Mutations in a minibinder against a predicted bacterial acetyltransferase

The target is a predicted acetyltransferase from bacteria, possibly a single domain of it.

Target sequence: MVTLKQYHSNSGITDNIEIIMEITYNFQVTPTVEQIIELYQNSGLPRPITDKARIQKIYDHSILIVTAWHDDRLVGISRSITDWAWSCYLADLAIHTDYQKFGIGKKLVQLTKEKVGEETMVLLLSVPTAMDYYPKIGFTKEDRAFTILREK

Starting binder: NLLEKFMKAIPQIKDLEEVDQIYRLLLIKLKENKNMKEQGEKILKVLEKKEKEAIKHHKKHHHDKKYLKKIKKEIEEQRKKVKEEIKKQQ

This is the structural model for those sequences.
């Protein structure tokens, strides 16, 4: 379980970075497919970005989208599927590479968990390069997962 | 306005990771604002001084030479990009 203390950074340099960056977060805006594809291209998250219809379908059926914006530019996104009462699958966490290292990903996770509430588990599958990141922001490694892989 | 915000932030840098962060942040702001040549130059001068102090502090208090070499290379890359972007300013 992730606590508020883990997501509320101390003052100092972090506060000044946030003031200078002027990042805003939004729950009610779904970006265009073009904005999503551009973000994925610049984030390192491998998704089927050449198949616009598939990306659109993915977002049409994703219940909880949290976006991060620098002015009009989409710089971060968390995409989740949730019933709001028990389970939340955090399927995508994508941060524009120029905006990585500023805590946007941690904030997106915090906002996702706060939105789904204390009764709802947040579950994700990490890419291999991020296995050390998620415990640092409050996730517990889960050994009970089983998968049937995508064939395409 | 941006000069004042950066001058407030730079003294709070405590390590080389934060030096790298501030260079990256400056680059974002320079690309966003094309009329920042004088402000960018002033910020860069102060940041370069802080960078040197942070390297000296790291060498005095830490023994991870592999980490130091890696982070210095990353900072040098960002500093070069910042200098190039300032040259584009009016």
């Amino acid at each position: 379980m992730v606590t508020l203390k883990q997501y509320h950074s101390n003052s100092g340099i972090t506060d000044n970075i946030e003031i200078i960056m002027e990042i805003t977060y939004n729950f009610q805006v779904t970006p265009t497919v073009e904005q999503i594809i551009e973000l994925y291209q610049n984030s390192g998250l491998p998704r089927p970005i050449t198949d616009k219809a598939r990306i659109q379908k993915i977002y049409d059926h994703s219940i909880l989208i949290v976006t991060a914006w620098h002015d009009d530019r989409l710089v971060g996104i968390s995409r989740s599927i949730t019933d709001w009462a028990w389970s939340c699958y955090l399927a995508d966490l994508a941060i524009h590479t120029d905006y990585q290292k500023f805590g946007i990903g941690k904030k997106l996770v915090q906002l996702t968990k706060e939105k789904v509430g204390e009764e709802t588990m947040v579950l994700l599958l990490s890419v291999p390069t991020a296995m050390d990141y998620y415990p640092k922001i409050g996730f517990t490694k889960e050994d009970r997962a089983f998968t049937i892989l995508r064939e395409k | 306005n941006l000069l004042e915000k950066f001058m407030k932030a730079i003294p709070q840098i405590k390590d080389l990771e934060e030096v790298d962060q501030i260079y990256r942040l400056l680059l974002i702001k320079l690309k966003e604002n094309k009329n920042m040549k004088e402000q960018g130059e002033k910020i860069l001068k102060v940041l370069e001084k802080k960078e040197k102090e942070a390297i000296k502090h790291h060498k005095k208090h830490h023994h991870d030479k592999k980490y130091l070499k890696k982070i210095k290379k990353e900072i040098e890359e960002q500093r070069k990009k910042v200098k190039e972007e300032i040259k584009k300013q009016q």

All structures and binding changes here come from computer prediction, with nothing measured in the lab.

The first candidate, p.Phe6Gly + p.Leu25Asn, is a far poorer predicted binder than the starting design, which remains the running best. Binder Phe6 originally rests on target Ile20, and binder Leu25 on target Ile17, Ile20, Met21 and Phe102. The variant has no reliable docked position. Removing a ring and putting a polar amide against this hydrophobic patch could each be costly.

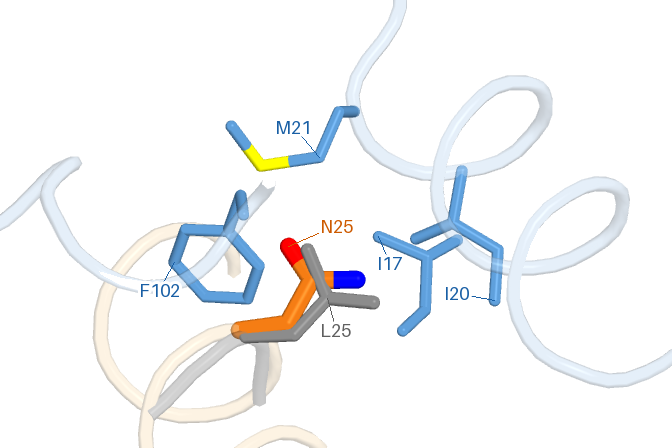
Binder p.Leu25Asn, overlaid on the earlier pose, by target Ile17, Ile20, Met21 and Phe102, with the old side chain gray, the new orange and the target blue. Here and below, any dashes link polar atoms that lie close in one sampled model; a bond that most other predictions lack is treated as absent in the text.

With p.Gln12Glu + p.Leu25Met, predicted binding is about unchanged, and neither mutation is kept. Binder Met25, flexible and hydrophobic, covers the same target residues as leucine. Binder Glu12 gives up glutamine's hydrogen bonds to target Asn16 and the Ile13 backbone, which suggests they are dispensable.

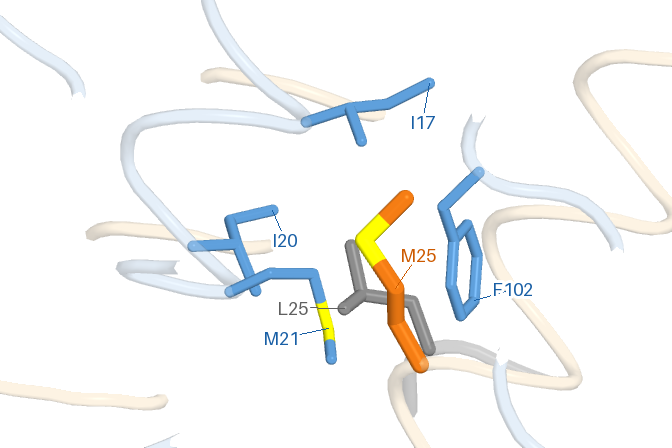
Binder p.Leu25Met with target Ile17, Ile20, Met21 and Phe102.

Next, p.Asp20Trp + p.Ile22Lys brings a large predicted loss and is discarded. In the binder's second helix, Asp20 pairs with target Lys101, and Ile22 lies against target Ile13 and Ile17. The model cannot place the variant with confidence, perhaps because tryptophan cannot form the salt bridge and lysine brings charge to a nonpolar surface.

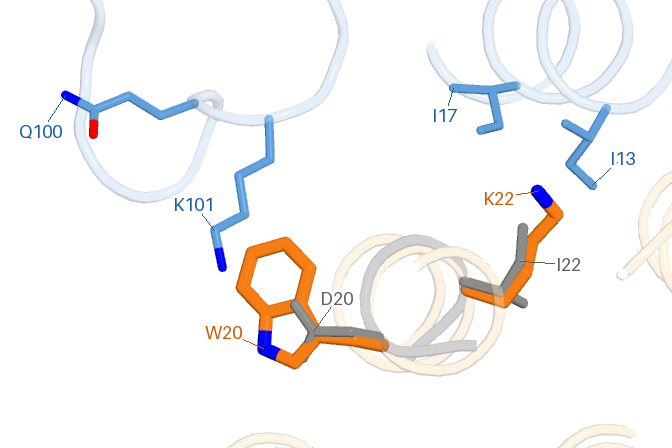
Binder p.Asp20Trp and p.Ile22Lys, overlaid on the earlier pose, near target Ile13, Ile17 and Lys101.

The pair p.Asp20Tyr + p.Arg24Tyr is predicted to weaken binding and is dropped. Binder Arg24 touches target Phe102 but sits near the like charge of target Lys101. Tyrosines remove that repulsion along with the salt bridge from binder Asp20, though the pose is too uncertain to show which change matters.

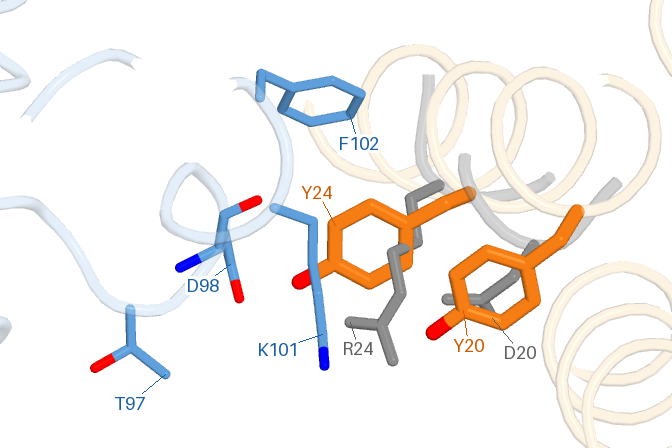
Binder p.Asp20Tyr and p.Arg24Tyr near target Lys101 and Phe102.

With p.Gln21Leu + p.Leu25Ala, the modelled interaction gets much stronger, and this candidate becomes the running best. Binder Leu21 keeps glutamine's contact with target Ile17 and trades a hydrogen bond to the Lys101 backbone for packing against target Lys101 and Phe102. Binder Ala25 retains only Phe102 from its former patch, while binder Lys29 gains a hydrogen bond to target His70. A smaller residue at 25 may let the helix seat better, but the two mutations are not separated here.

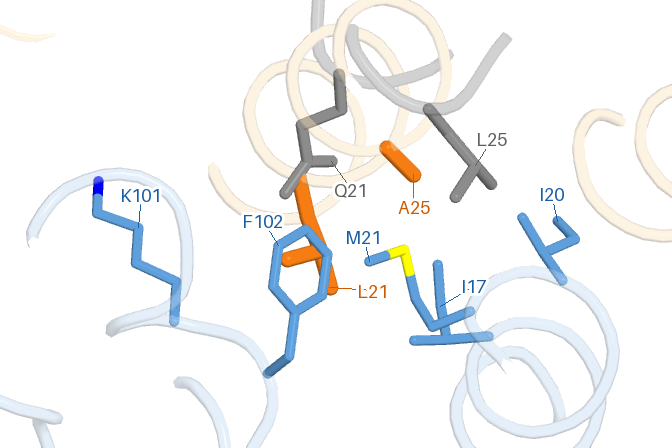
Binder p.Gln21Leu and p.Leu25Ala with target Ile17, Ile20, Met21, Lys101 and Phe102.

The candidate p.Lys8Leu + p.Asp20Glu is a poorer predicted binder and is set aside. Binder position 8 only grazes target Asn16 with either side chain. Binder Glu20 keeps the negative charge, yet it and binder Glu74 both lose hold of target Lys101, so side-chain length may matter as well as charge.

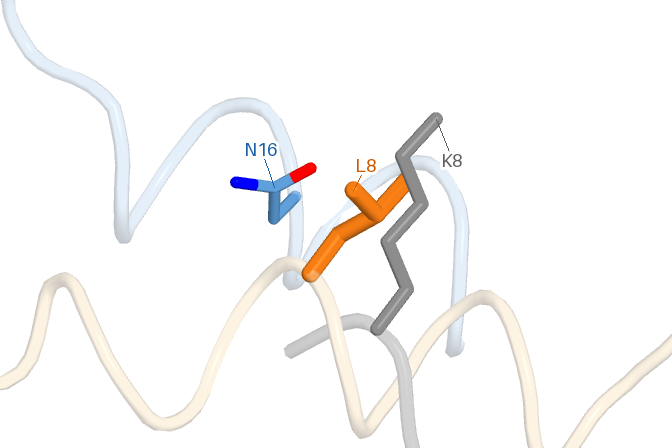
Binder p.Lys8Leu beside target Asn16.

For p.Glu17Gln + p.Glu74Gln the predicted loss is large, and the running best stands. Binder position 17 has no lasting target contact either way. Neutralizing Glu74, in the binder's fourth helix, removes its salt bridge to target Lys101, and the bridge from binder Asp20 goes too. Less negative charge near that lysine is a plausible cause.

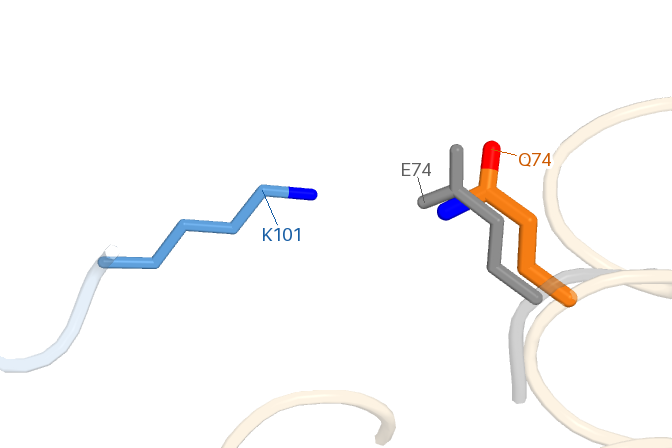
Binder p.Glu74Gln beside target Lys101.

Combining p.Lys8Gln + p.Lys29Phe makes little predicted difference, and neither is adopted. Binder Gln8 now reaches target Ile19. Binder Phe29 lacks lysine's hydrogen bonds to target His70 and the Ile20 backbone, but its ring lies against target Ile20, Met21 and His70, which may compensate. The salt bridge from binder Asp20 also disappears, so that bridge is apparently not essential.

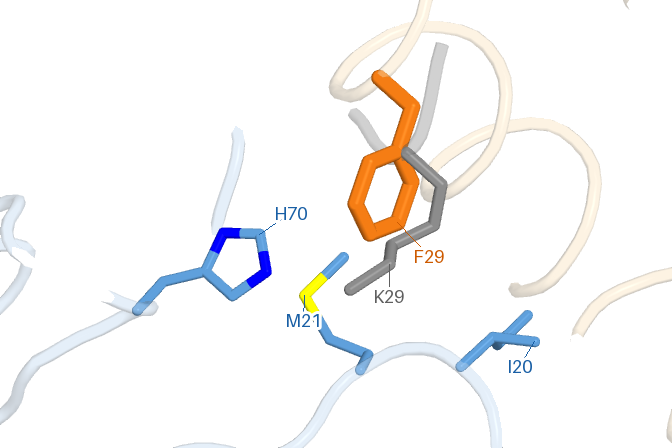
Binder p.Lys29Phe with target Ile20, Met21 and His70.

The modelled interaction gets weaker with p.Ile13Leu + p.Ile28Val, which is not kept. Leu13, in a binder loop, makes firmer contact with the target's Ile13. Binder Val28 still meets target Met21 and Tyr99 and picks up Asp98, but no longer reaches Phe102. The shorter side chain may leave that ring less well covered.

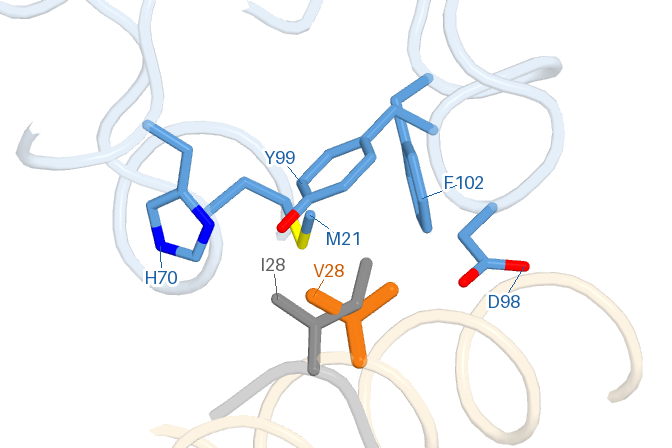
Binder p.Ile28Val with target Met21, Asp98, Tyr99 and Phe102.

The candidate p.Glu18Asp + p.Leu21Gln is predicted to bind about as well as the running best, which stays. Binder Asp18 still touches target Ile13 but loses a hydrogen bond to target Ser11. Binder Gln21 recovers its hydrogen bond to the target Lys101 backbone. This hints that Ala25 supplies much of the earlier gain, although Asp18 could be masking a cost of losing leucine.

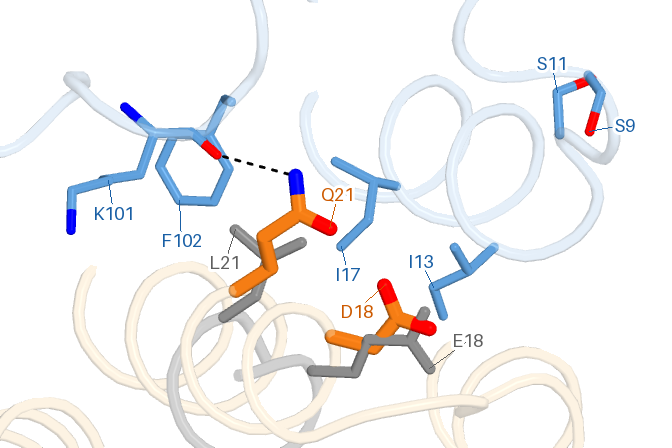
Binder p.Glu18Asp and p.Leu21Gln with target Ser11, Ile13, Ile17, Lys101 and Phe102.

A predicted loss follows p.Asp20Gln + p.Leu21Trp, so both are dropped. Binder Gln20 only brushes target Lys101, with no salt bridge. Binder Trp21 keeps leucine's partners and adds target Gly103, but binder Ile28 leaves target Tyr99 and binder Lys29 loses its bond to target His70. The bulky ring may displace the helix, or the missing charge may be responsible.

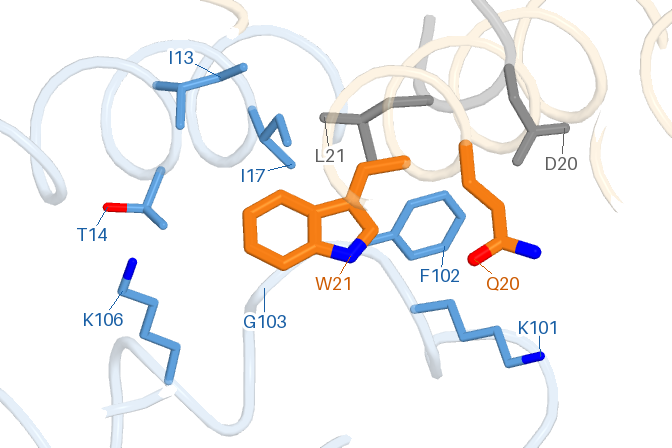
Binder p.Asp20Gln and p.Leu21Trp with target Ile17, Lys101, Phe102 and Gly103.

Under p.Ile28Met + p.Glu32Asn, predicted binding holds level and the running best is unchanged. Binder Met28 preserves contact with target Met21, Tyr99 and Phe102 and adds Asp98. Binder Asn32 keeps a hydrogen bond to target His70 and replaces a like-charge approach to target Asp71 with another hydrogen bond. These additions may be offset by binder Glu74 losing its salt bridge.

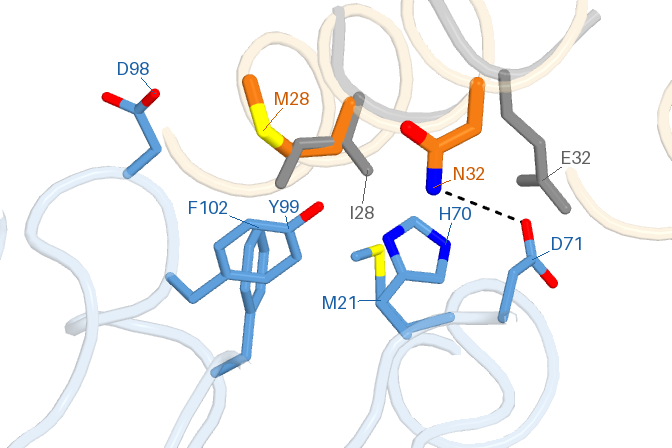
Binder p.Ile28Met and p.Glu32Asn with target Met21, His70, Asp71, Asp98, Tyr99 and Phe102.

The mutations p.Phe6Tyr + p.Arg24Glu are predicted to weaken binding sharply and are left behind. Binder Tyr6 rests on target Ile20 as phenylalanine does. Binder Glu24 turns repulsion from target Lys101 into a salt bridge, but binder Asp20 loses its own, and binder Ile22 and Lys29 slip off target Ile17 and Ile20 respectively. The new pairing may pull the helix out of position, though tyrosine's hydroxyl could also contribute.

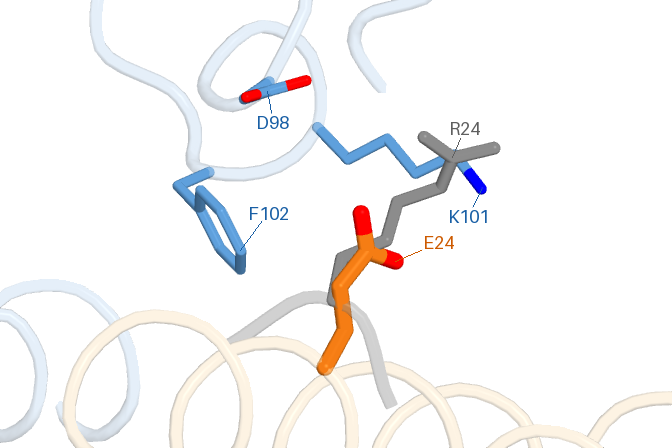
Binder p.Arg24Glu with target Asp98, Lys101 and Phe102.

The candidate p.Glu32Ala + p.Val46Glu is a better predicted binder and takes over as the running best. Binder Ala32 only skims target His70 and Asp71, shedding both glutamate's hydrogen bond and its like-charge approach. Relief of repulsion may help, but Asn32 also removes that charge and its candidate shows no gain. Position 46, in the binder's third helix, has no stable target contact before or after, so the contacts leave the gain partly unexplained.

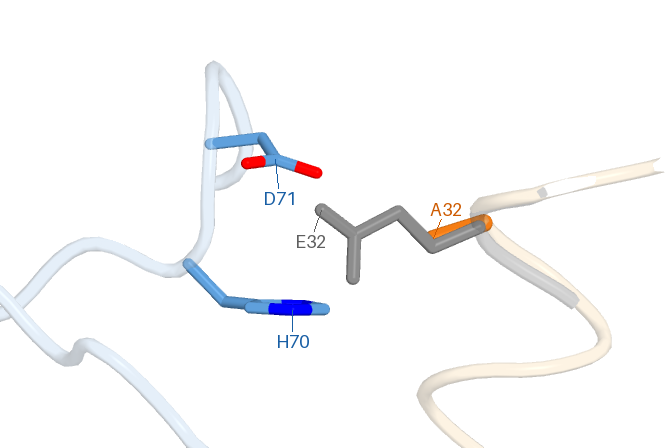
Binder p.Glu32Ala with target His70 and Asp71.

With p.Glu18Gln + p.Lys29Ser, the modelled interaction gets much weaker, and neither is retained. Binder Gln18 swaps packing on target Ile13 for a hydrogen bond to target Asn16. In the running best, binder Lys29 lies on target Ile20 and hydrogen-bonds to His70 and the backbones of Ile20 and Met21. Serine holds none of these contacts, probably because it is too short.

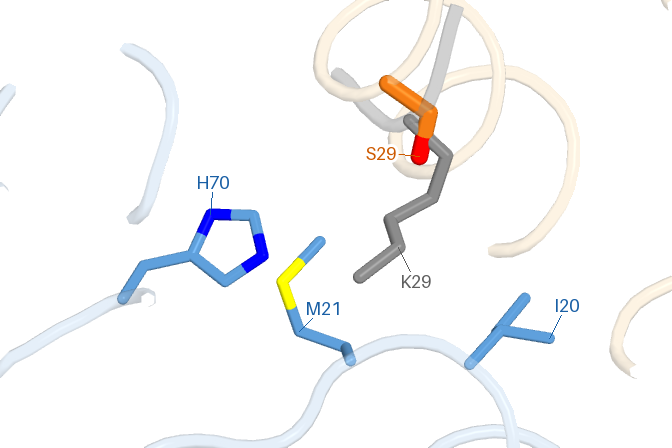
Binder p.Lys29Ser with target Ile20, Met21 and His70.

The pair p.Ala25Ser + p.Lys29Leu gives a large predicted loss and is discarded. Binder Ser25 touches target Phe102 as alanine does, but brings a hydroxyl to a nonpolar patch. Binder Leu29 makes only glancing contact with target Ile20 and His70, seemingly offering neither lysine's hydrogen bonds nor phenylalanine's broad face.

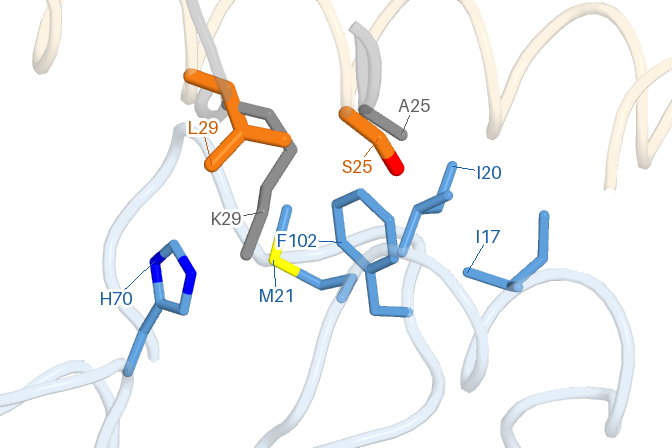
Binder p.Ala25Ser and p.Lys29Leu with target Ile20, Met21, His70 and Phe102.

For p.Ala9Thr + p.Lys29Val, the result is a far poorer predicted binder, leaving the running best in place. Position 9, in the binder's first helix, shifts its contact from target Asn16 to Ile13. Binder Val29 scarcely reaches target Ile20 and Met21 and loses lysine's hydrogen bonds. Reach at 29 again seems important, although both new residues are also beta-branched and less suited to helices.

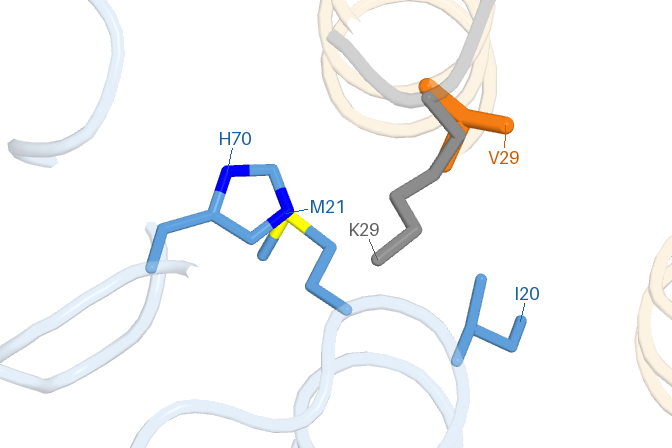
Binder p.Lys29Val with target Ile20, Met21 and His70.

The candidate p.Glu18Asp + p.Glu41Leu is predicted to strengthen binding and becomes the running best. Binder Asp18 touches target Ile13 just as glutamate does, and position 41, in the binder's third helix, makes no persistent target contact with either residue. The contacts do not explain this gain, and neither mutation can be credited alone.

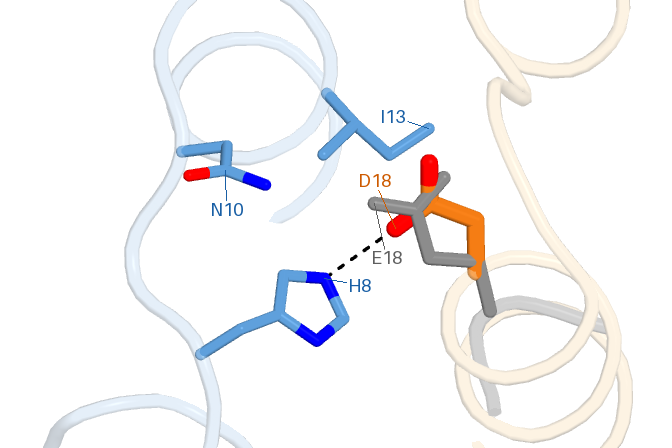
Binder p.Glu18Asp with target His8, Asn10 and Ile13.

The best design overall carries p.Glu18Asp + p.Gln21Leu + p.Leu25Ala + p.Glu32Ala + p.Glu41Leu + p.Val46Glu. It is a far better predicted binder than the start, with a confidently modelled interface.

Final binder: NLLEKFMKAIPQIKDLEDVDLIYRALLIKLKANKNMKEQGLKILKELEKKEKEAIKHHKKHHHDKKYLKKIKKEIEEQRKKVKEEIKKQQ

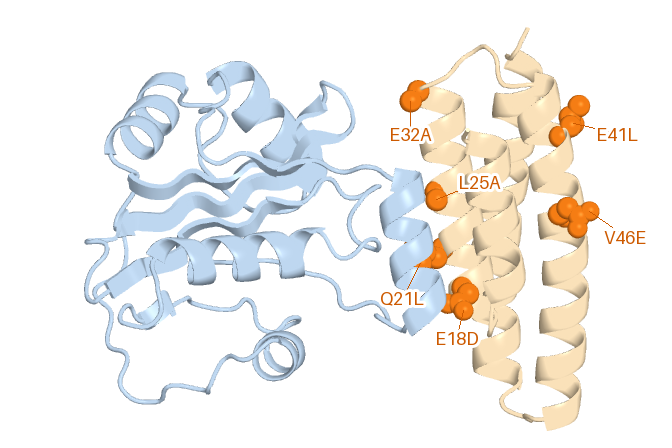
The final complex, with the target pale blue, the binder pale orange and side chains that differ from the start as orange spheres.

The predictions favor a binder that covers the target's hydrophobic surface of Ile13, Ile17, Ile20, Met21, Tyr99 and Phe102 with side chains of fitting size. Binder Phe6, Leu21, Ile22, Ala25 and Ile28 provide that cover, with glutamine tolerated at 21 and methionine at 28. Binder position 29 appears to need a long or broad side chain, either lysine or phenylalanine, to reach target Ile20, Met21 and His70. Around the edge, the predictions favor binder Asp20 and Arg24 beside target Lys101, and alanine at 32 near target Asp71, while binder Lys5 pairs with target Glu22.

Changes to avoid, as they occur in poorer predicted binders, are serine, valine or leucine at binder position 29, polar residues at 22 or 25, tryptophan at 21, valine at 28, neutralizing Glu17 and Glu74 together, and replacing Phe6, Asp20 or Arg24. Since every candidate carries a pair of mutations, these preferences for individual positions remain inferences.